# Minibinder variants against a NifU domain protein

The target is the NIF system FeS cluster assembly NifU C-terminal domain-containing protein from the Parcubacteria group.

Target sequence: MQKNKSTNKNIIDQIKKEIDKLRPFIQEDGGDVEFVSFDKKTGTVEVELMGHCVGCPLSTITLKQGLEKNLQQAVPEVKEVIAI

Starting binder: VFRAKLRMLKRMAKTASPDIRRHIEEMIRITEEALRNTNDGIKFFALALKLARKFKELDRMMNQ

Predicted structure:
């Protein structure tokens, strides 16, 4: 009971913490990233990419792949990241 | 993932103009370094971000 609530909240807090570590790098390029949601059933993190870090598909997918790898290593429950 | 990206970049470099080829060759080096640092999530992300910047610049260069 408490484990399920704590586990989900702890996972989301971990995801947000890891994203916060990466934000300075993205902000240096004139963009930003914001956590939107985490689906525990699928392991899917939804983020919003903002500003100059969007613009061409290959740039966007490359950034998403970098974020995905970082989150997967830091938070085992994360399986994929989708960018809106 | 990044290995497919590396293969794509190598194919593009073969037919690129000298200026674009030099830019792609730098992207190849960045991609290879990222592949060597997959165990360091922060360093990997920094390299991926640098590569994403290079893709954006490449798109601009190819569109004049």
């Amino acid at each position: 009971m408490q484990k399920n609530k704590s586990t989900n909240k702890n996972i989301i807090d971990q995801i947000k913490k890891e994203i916060d570590k990466l934000r300075p790098f993205i902000q240096e390029d004139g963009g930003d990233v914001e956590f939107v949601s985490f689906d525990k059933k699928t392991g899917t993190v939804e983020v919003e990419l903002m500003g100059h870090c969007v613009g061409c598909p290959l740039s966007t997918i490359t950034l998403k792949q970098g974020l995905e790898k970082n989150l997967q290593q830091a938070v085992p429950e994360v399986k994929e990241v989708i960018a809106i | 993932v990044f290995r497919a990206k590396l293969r794509m970049l190598k194919r593009m470099a073969k037919t690129a103009s000298p200026d674009i080829r030099r830019h792609i060759e730098e992207m190849i080096r960045i991609t290879e370094e990222a592949l060597r640092n997959t165990n360091d999530g922060i360093k990997f992300f920094a390299l991926a971000l640098k590569l994403a910047r290079k893709f954006k610049e490449l798109d601009r260069m190819m569109n004049q």

All structures and binding outcomes here are computed predictions, not measurements.

## Round 1

Q: Binder K56, on helix 3, hydrogen-bonds to the backbone of target H52. What does K56R do?

A: It gives a predicted gain and becomes the incumbent. R56 forms a salt bridge with target D29, lies against H52 and S59, and hydrogen-bonds to S59. Binder L49 also gains contact with D29. Arginine's broad guanidinium group probably reaches more partners than lysine's amine.

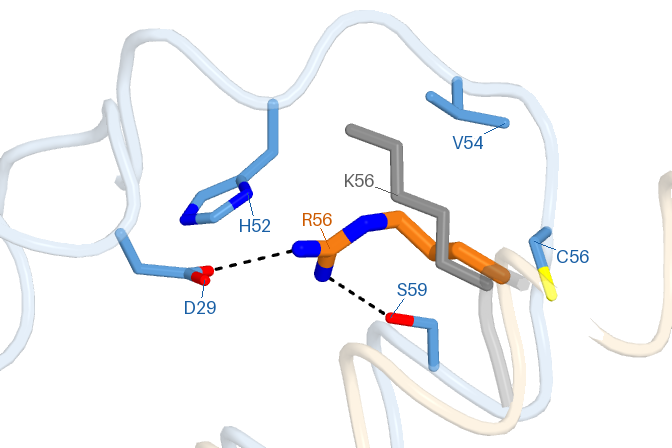
K56R near target D29, H52 and S59, with the old side chain gray, the new one orange and target residues blue. The close-ups each come from a single predicted structure, whose polar contacts are dashed; only those that persist from model to model count as bonds in the text.

## Round 2

Q: On binder helix 3, L49 touches target F25, D29 and L63; A52 meets S59, T62 and L63; and F55 meets L58 and S59. How does L49V+A52L+F55V fare?

A: Predicted affinity is far lower, with no reliable bound arrangement. The valines may leave gaps while leucine crowds alanine's site, but these effects cannot be separated.

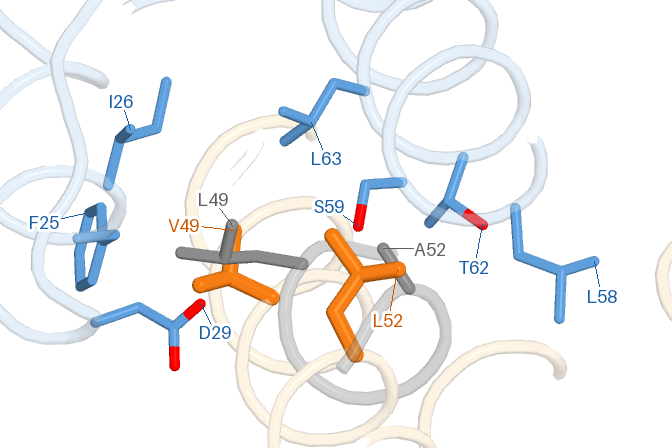
A52L and L49V beside target F25, S59, T62 and L63.

## Round 3

Q: Binder F45, on helix 3, nestles among target L22, F25, I26, L63, G66 and L67, while R56 pairs with target D29. What follows from F45R+R56Y?

A: A large predicted loss follows, and the binder's placement is uncertain. Putting a charge in a hydrophobic pocket and removing a salt bridge could both contribute.

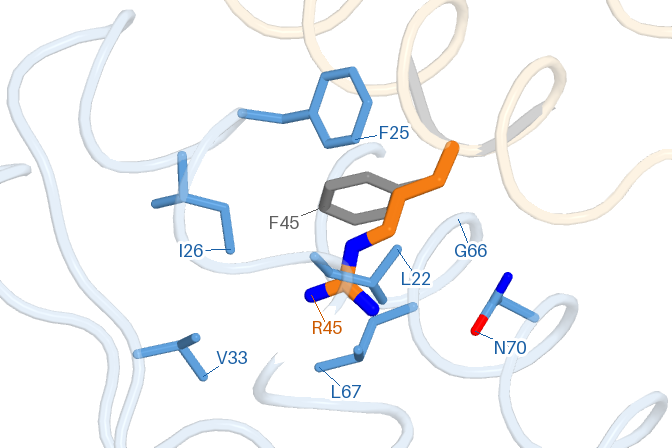
F45R, overlaid on the incumbent's pose, among target L22, F25, I26 and L67.

## Round 4

Q: Binder K5, on helix 1, hydrogen-bonds to target T62 and Q65. Binder loop residue T38 has a backbone hydrogen bond with target Q73. What about K5M+T38E?

A: This is a far poorer predicted binder, without a dependable model of the complex. Methionine cannot replace lysine's hydrogen bonds, though this pair alone cannot show which mutation matters.

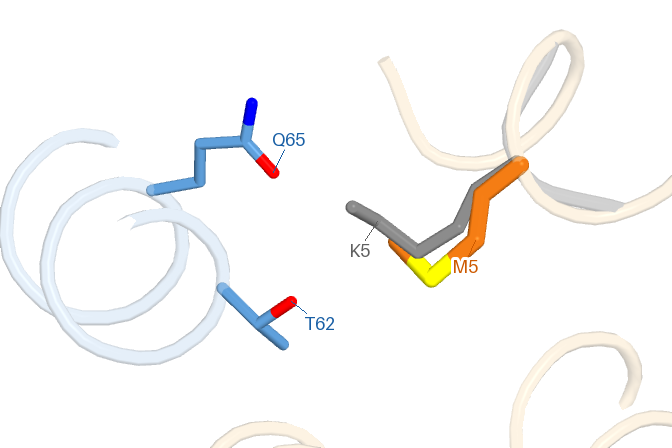
K5M, superimposed on the incumbent's pose, beside target T62 and Q65.

## Round 5

Q: In the binder, loop residue N39 grazes target Q73, and L51 on helix 3 rests against target T62. What does N39Y+L51K do?

A: It is predicted to be very damaging, leaving the new contacts unresolved. Lysine may be a poor substitute for leucine's nonpolar surface, while tyrosine's share is unknown.

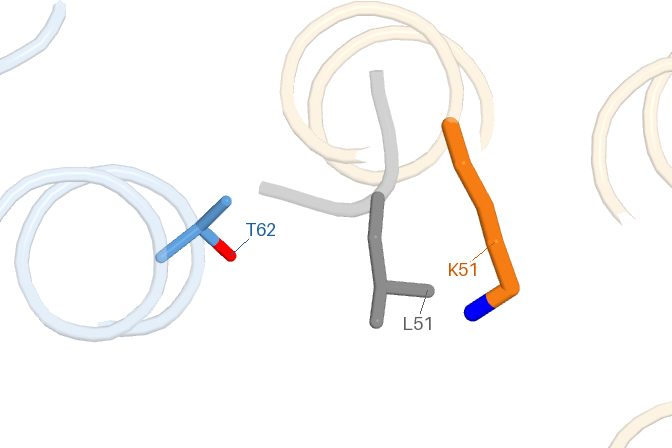
L51K next to target T62.

## Round 6

Q: The binder's terminal V1 touches target Q65, I42 on helix 3 touches F25, and L49 meets F25, D29 and L63. How does V1K+I42Y+L49W compare?

A: It is predicted to weaken binding sharply, and no convincing complex emerges. Two bulky aromatics may crowd the surface around target F25.

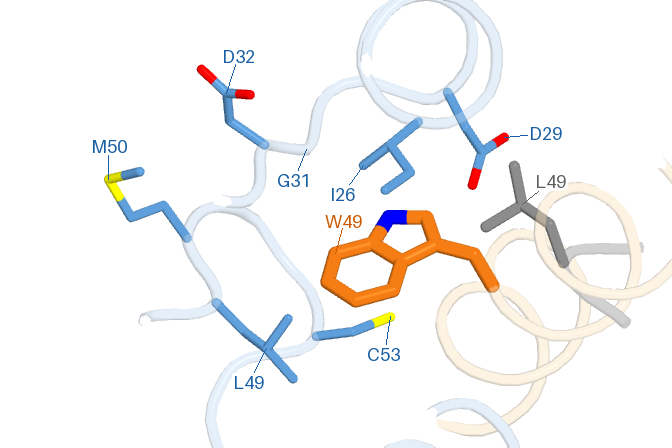
Binder mutation L49W near target I26, D29 and M50.

## Round 7

Q: Binder L49 covers target F25, D29 and L63, F55 leans on L58 and S59, and R56 engages D29, H52 and S59. What happens with L49K+F55S+R56Y?

A: Predicted affinity is much lower, and the binder cannot be placed reliably. Losing two hydrophobic side chains along with the salt bridge is a plausible cause.

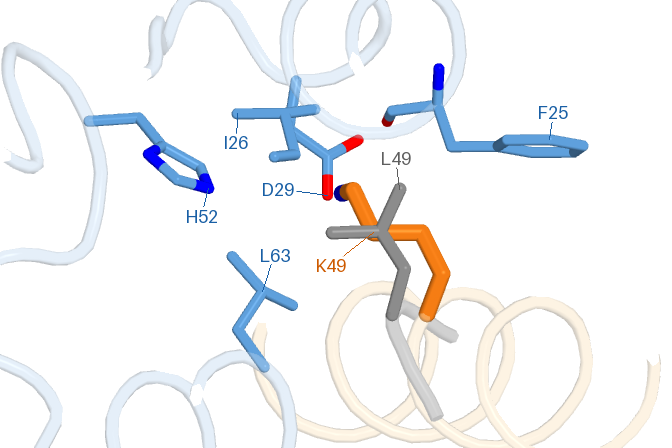
L49K among target F25, I26, D29 and L63.

## Round 8

Q: Binder K5 donates hydrogen bonds to target T62 and Q65. What does K5M do alone?

A: It brings a large predicted loss, with no trustworthy bound structure. This mutation could therefore account for round 4. Methionine is similar in length but lacks the charged amine, suggesting that the polar tip matters.

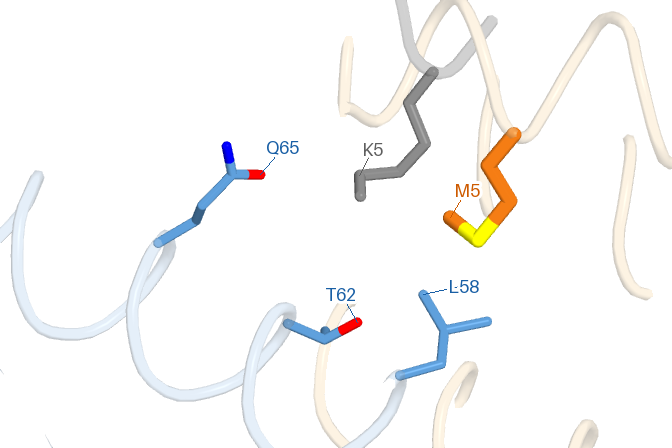
K5M near target L58, T62 and Q65.

## Round 9

Q: Binder A52 sits against target S59, T62 and L63, with a backbone hydrogen bond to S59. R56 bridges to target D29. How does A52Q+R56H fare?

A: The pair is predicted to be severely damaging, and its docking is uncertain. Glutamine may not fit alanine's space, and the shorter, mostly neutral histidine is unlikely to keep the salt bridge.

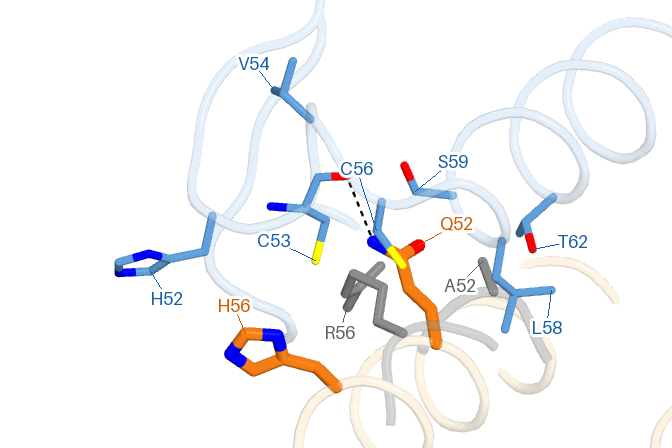
A52Q+R56H beside target H52, S59 and T62.

## Round 10

Q: Binder A48, on helix 3, only brushes target T62 and G66. What is the effect of A48H?

A: The variant is a poorer predicted binder. H48 presses against target G66, but binder F44 loses contact with G66, and binder V1 with Q65. The ring seems to gain its contact by displacing others.

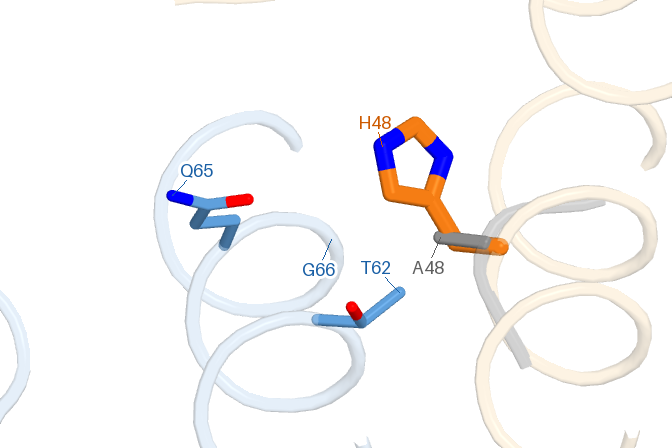
A48H facing target T62, Q65 and G66.

## Round 11

Q: Binder T38 shares a backbone hydrogen bond with target Q73, and I42 rests on target F25. What does T38E+I42M do?

A: It is predicted to strengthen binding and joins K56R in the incumbent. E38 keeps the backbone bond, M42 reaches target L22 as well as F25, and binder R53 settles against target D29. Flexible methionine may follow this hydrophobic surface better, although neither mutation is tested alone.

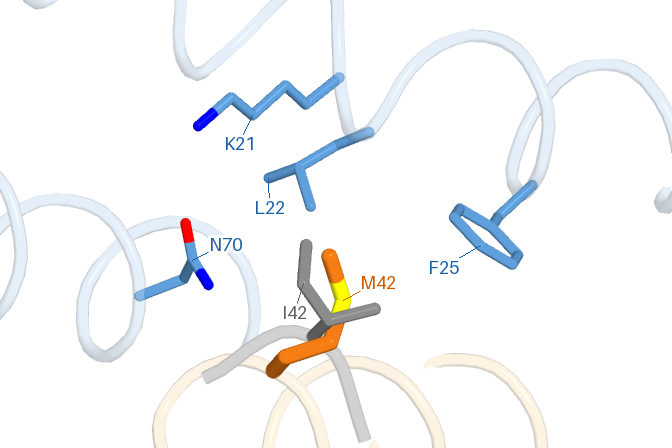
I42M near target K21, L22, F25 and N70.

## Round 12

Q: Binder A52 lies close against target S59, T62 and L63, while R56 bonds with D29, H52 and S59. What follows from A52K+R56G?

A: The predicted loss is large, and no bound position is well supported. Lysine probably overfills alanine's site, while glycine removes the side-chain interactions and may loosen the helix.

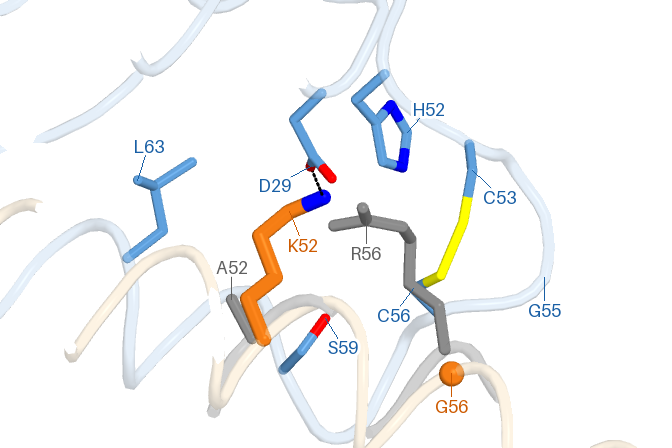
A52K+R56G with target D29, H52, S59 and L63.

## Round 13

Q: Binder F2, on helix 1, touches target Q65; E38 has its backbone bond with Q73; and L49 now meets F25, I26 and D29. How does F2L+E38D+L49F compare?

A: It is a much poorer predicted binder, whose contacts cannot be read reliably. A rigid ring may fit position 49 less well than leucine, but either accompanying mutation could be responsible.

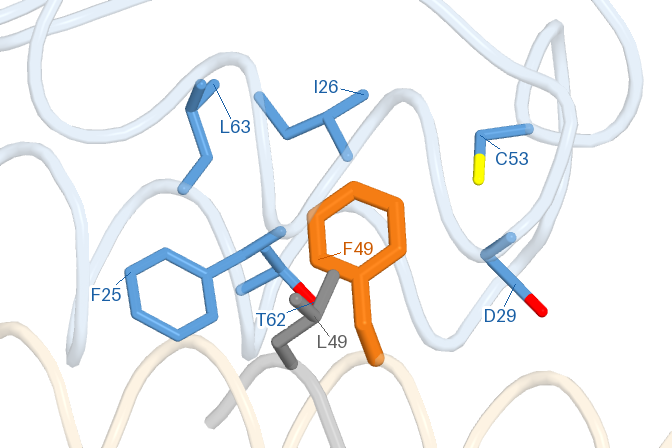
L49F among target F25, I26, D29 and L63.

## Round 14

Q: Binder L51 contacts only target T62. What does L51N do?

A: Predicted affinity is far lower, with the complex left ill-defined. Polar asparagine probably cannot replace leucine's hydrophobic packing, consistent with L51K in round 5. It may also destabilize the binder's helix.

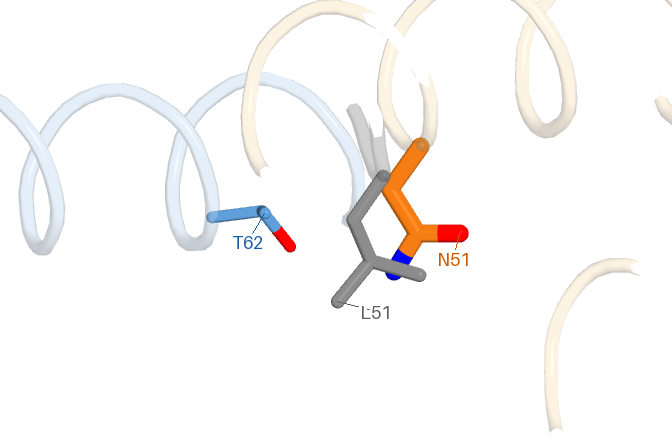
L51N beside target T62.

## Round 15

Q: Binder V1 touches target Q65, A46 on helix 3 has no consistent partner, and A48 skims target T62 and G66. What happens with V1S+A46K+A48S?

A: The trio is predicted to be highly advantageous and enters the incumbent. Binder K46 and F45 gain contact with target F25, while M42 loses it. S1 only grazes target Q65, and S48 keeps alanine's light contacts. Lysine's hydrocarbon stem lying against F25 may explain the gain, but no mutation is isolated.

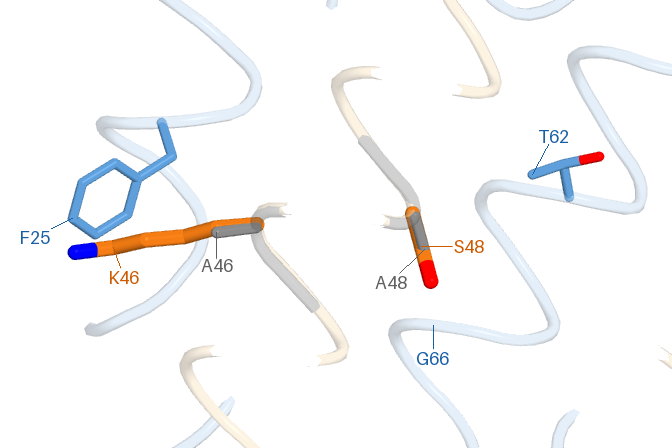
A46K and A48S with target F25, T62 and G66.

## Round 16

Q: Binder S1 brushes target Q65, K46 lies on F25, and R56 engages D29, H52 and S59. How does S1Y+K46L+R56H fare?

A: It is predicted to weaken binding greatly. Y1 rests on target Q65 and L46 on F25, but H56 retains only target H52, and binder F45 loses F25. Losing arginine's bonds to D29 and S59 is a likely contributor.

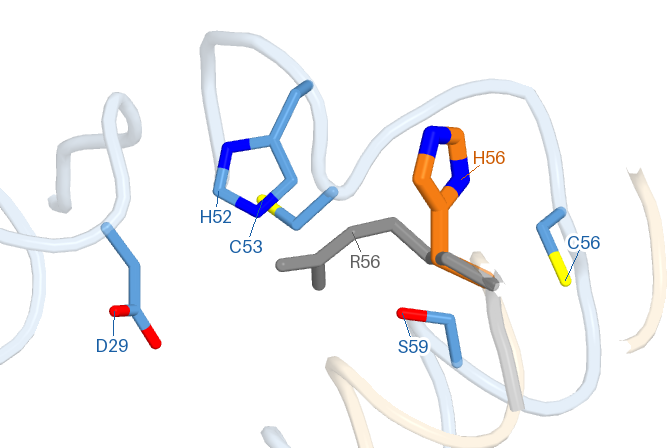
R56H near target D29, H52 and S59.

## Round 17

Q: Binder L49 meets target F25, I26 and D29, L51 touches T62, and F55 covers L58 and S59. What does L49P+L51F+F55Y do?

A: The result is a large predicted loss without a credible binding geometry, so the incumbent stands. Proline probably disrupts helix 3, and the aromatic substitutions cannot be judged separately.

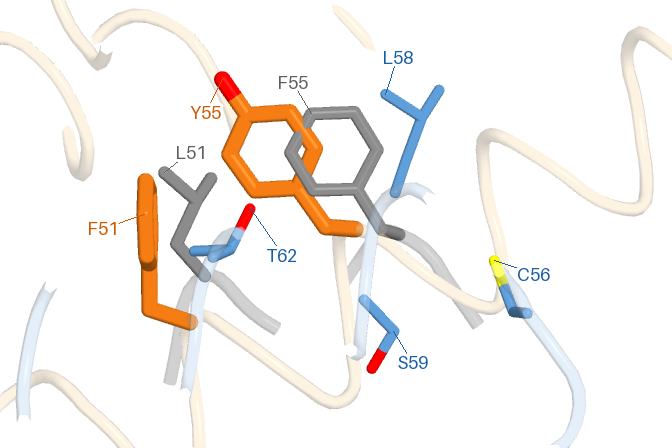
L51F and F55Y, overlaid on the incumbent's pose, beside target L58, S59 and T62.

## What the predictions favor

The best design comes from round 15 and carries V1S+T38E+I42M+A46K+A48S+K56R. It is a far better predicted binder than the start, with a confidently modelled interface.

Final binder: SFRAKLRMLKRMAKTASPDIRRHIEEMIRITEEALRNENDGMKFFKLSLKLARKFRELDRMMNQ

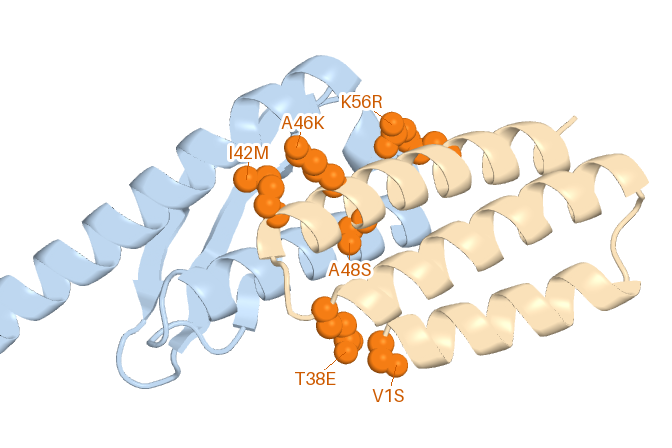
The final complex, with the target pale blue, the binder pale orange and side chains that differ from the start as orange spheres.

The predictions favor an interface carried by binder helix 3. F45 fills the hydrophobic patch around target L22, F25, I26, L63 and L67, flanked by binder M42, K46 and L49. Binder L51 and F55 extend the nonpolar packing to target T62 and L58.

Polar contacts complete the site. Arginine is favored at binder position 56, facing target D29 and S59, and lysine at position 5, facing T62 and Q65. Binder R53 adds a salt bridge to D29, while E38 and G41 make backbone hydrogen bonds with target Q73.

Single mutations support K5, L51, R56 and a small residue at binder position 48; the other preferences are inferred from combinations and contacts. To preserve predicted binding, keep binder positions 48 and 52 small and leucine at 49, and avoid charge at 45, polar residues at 51, proline within helix 3, and loss of the charged tips at 5 and 56.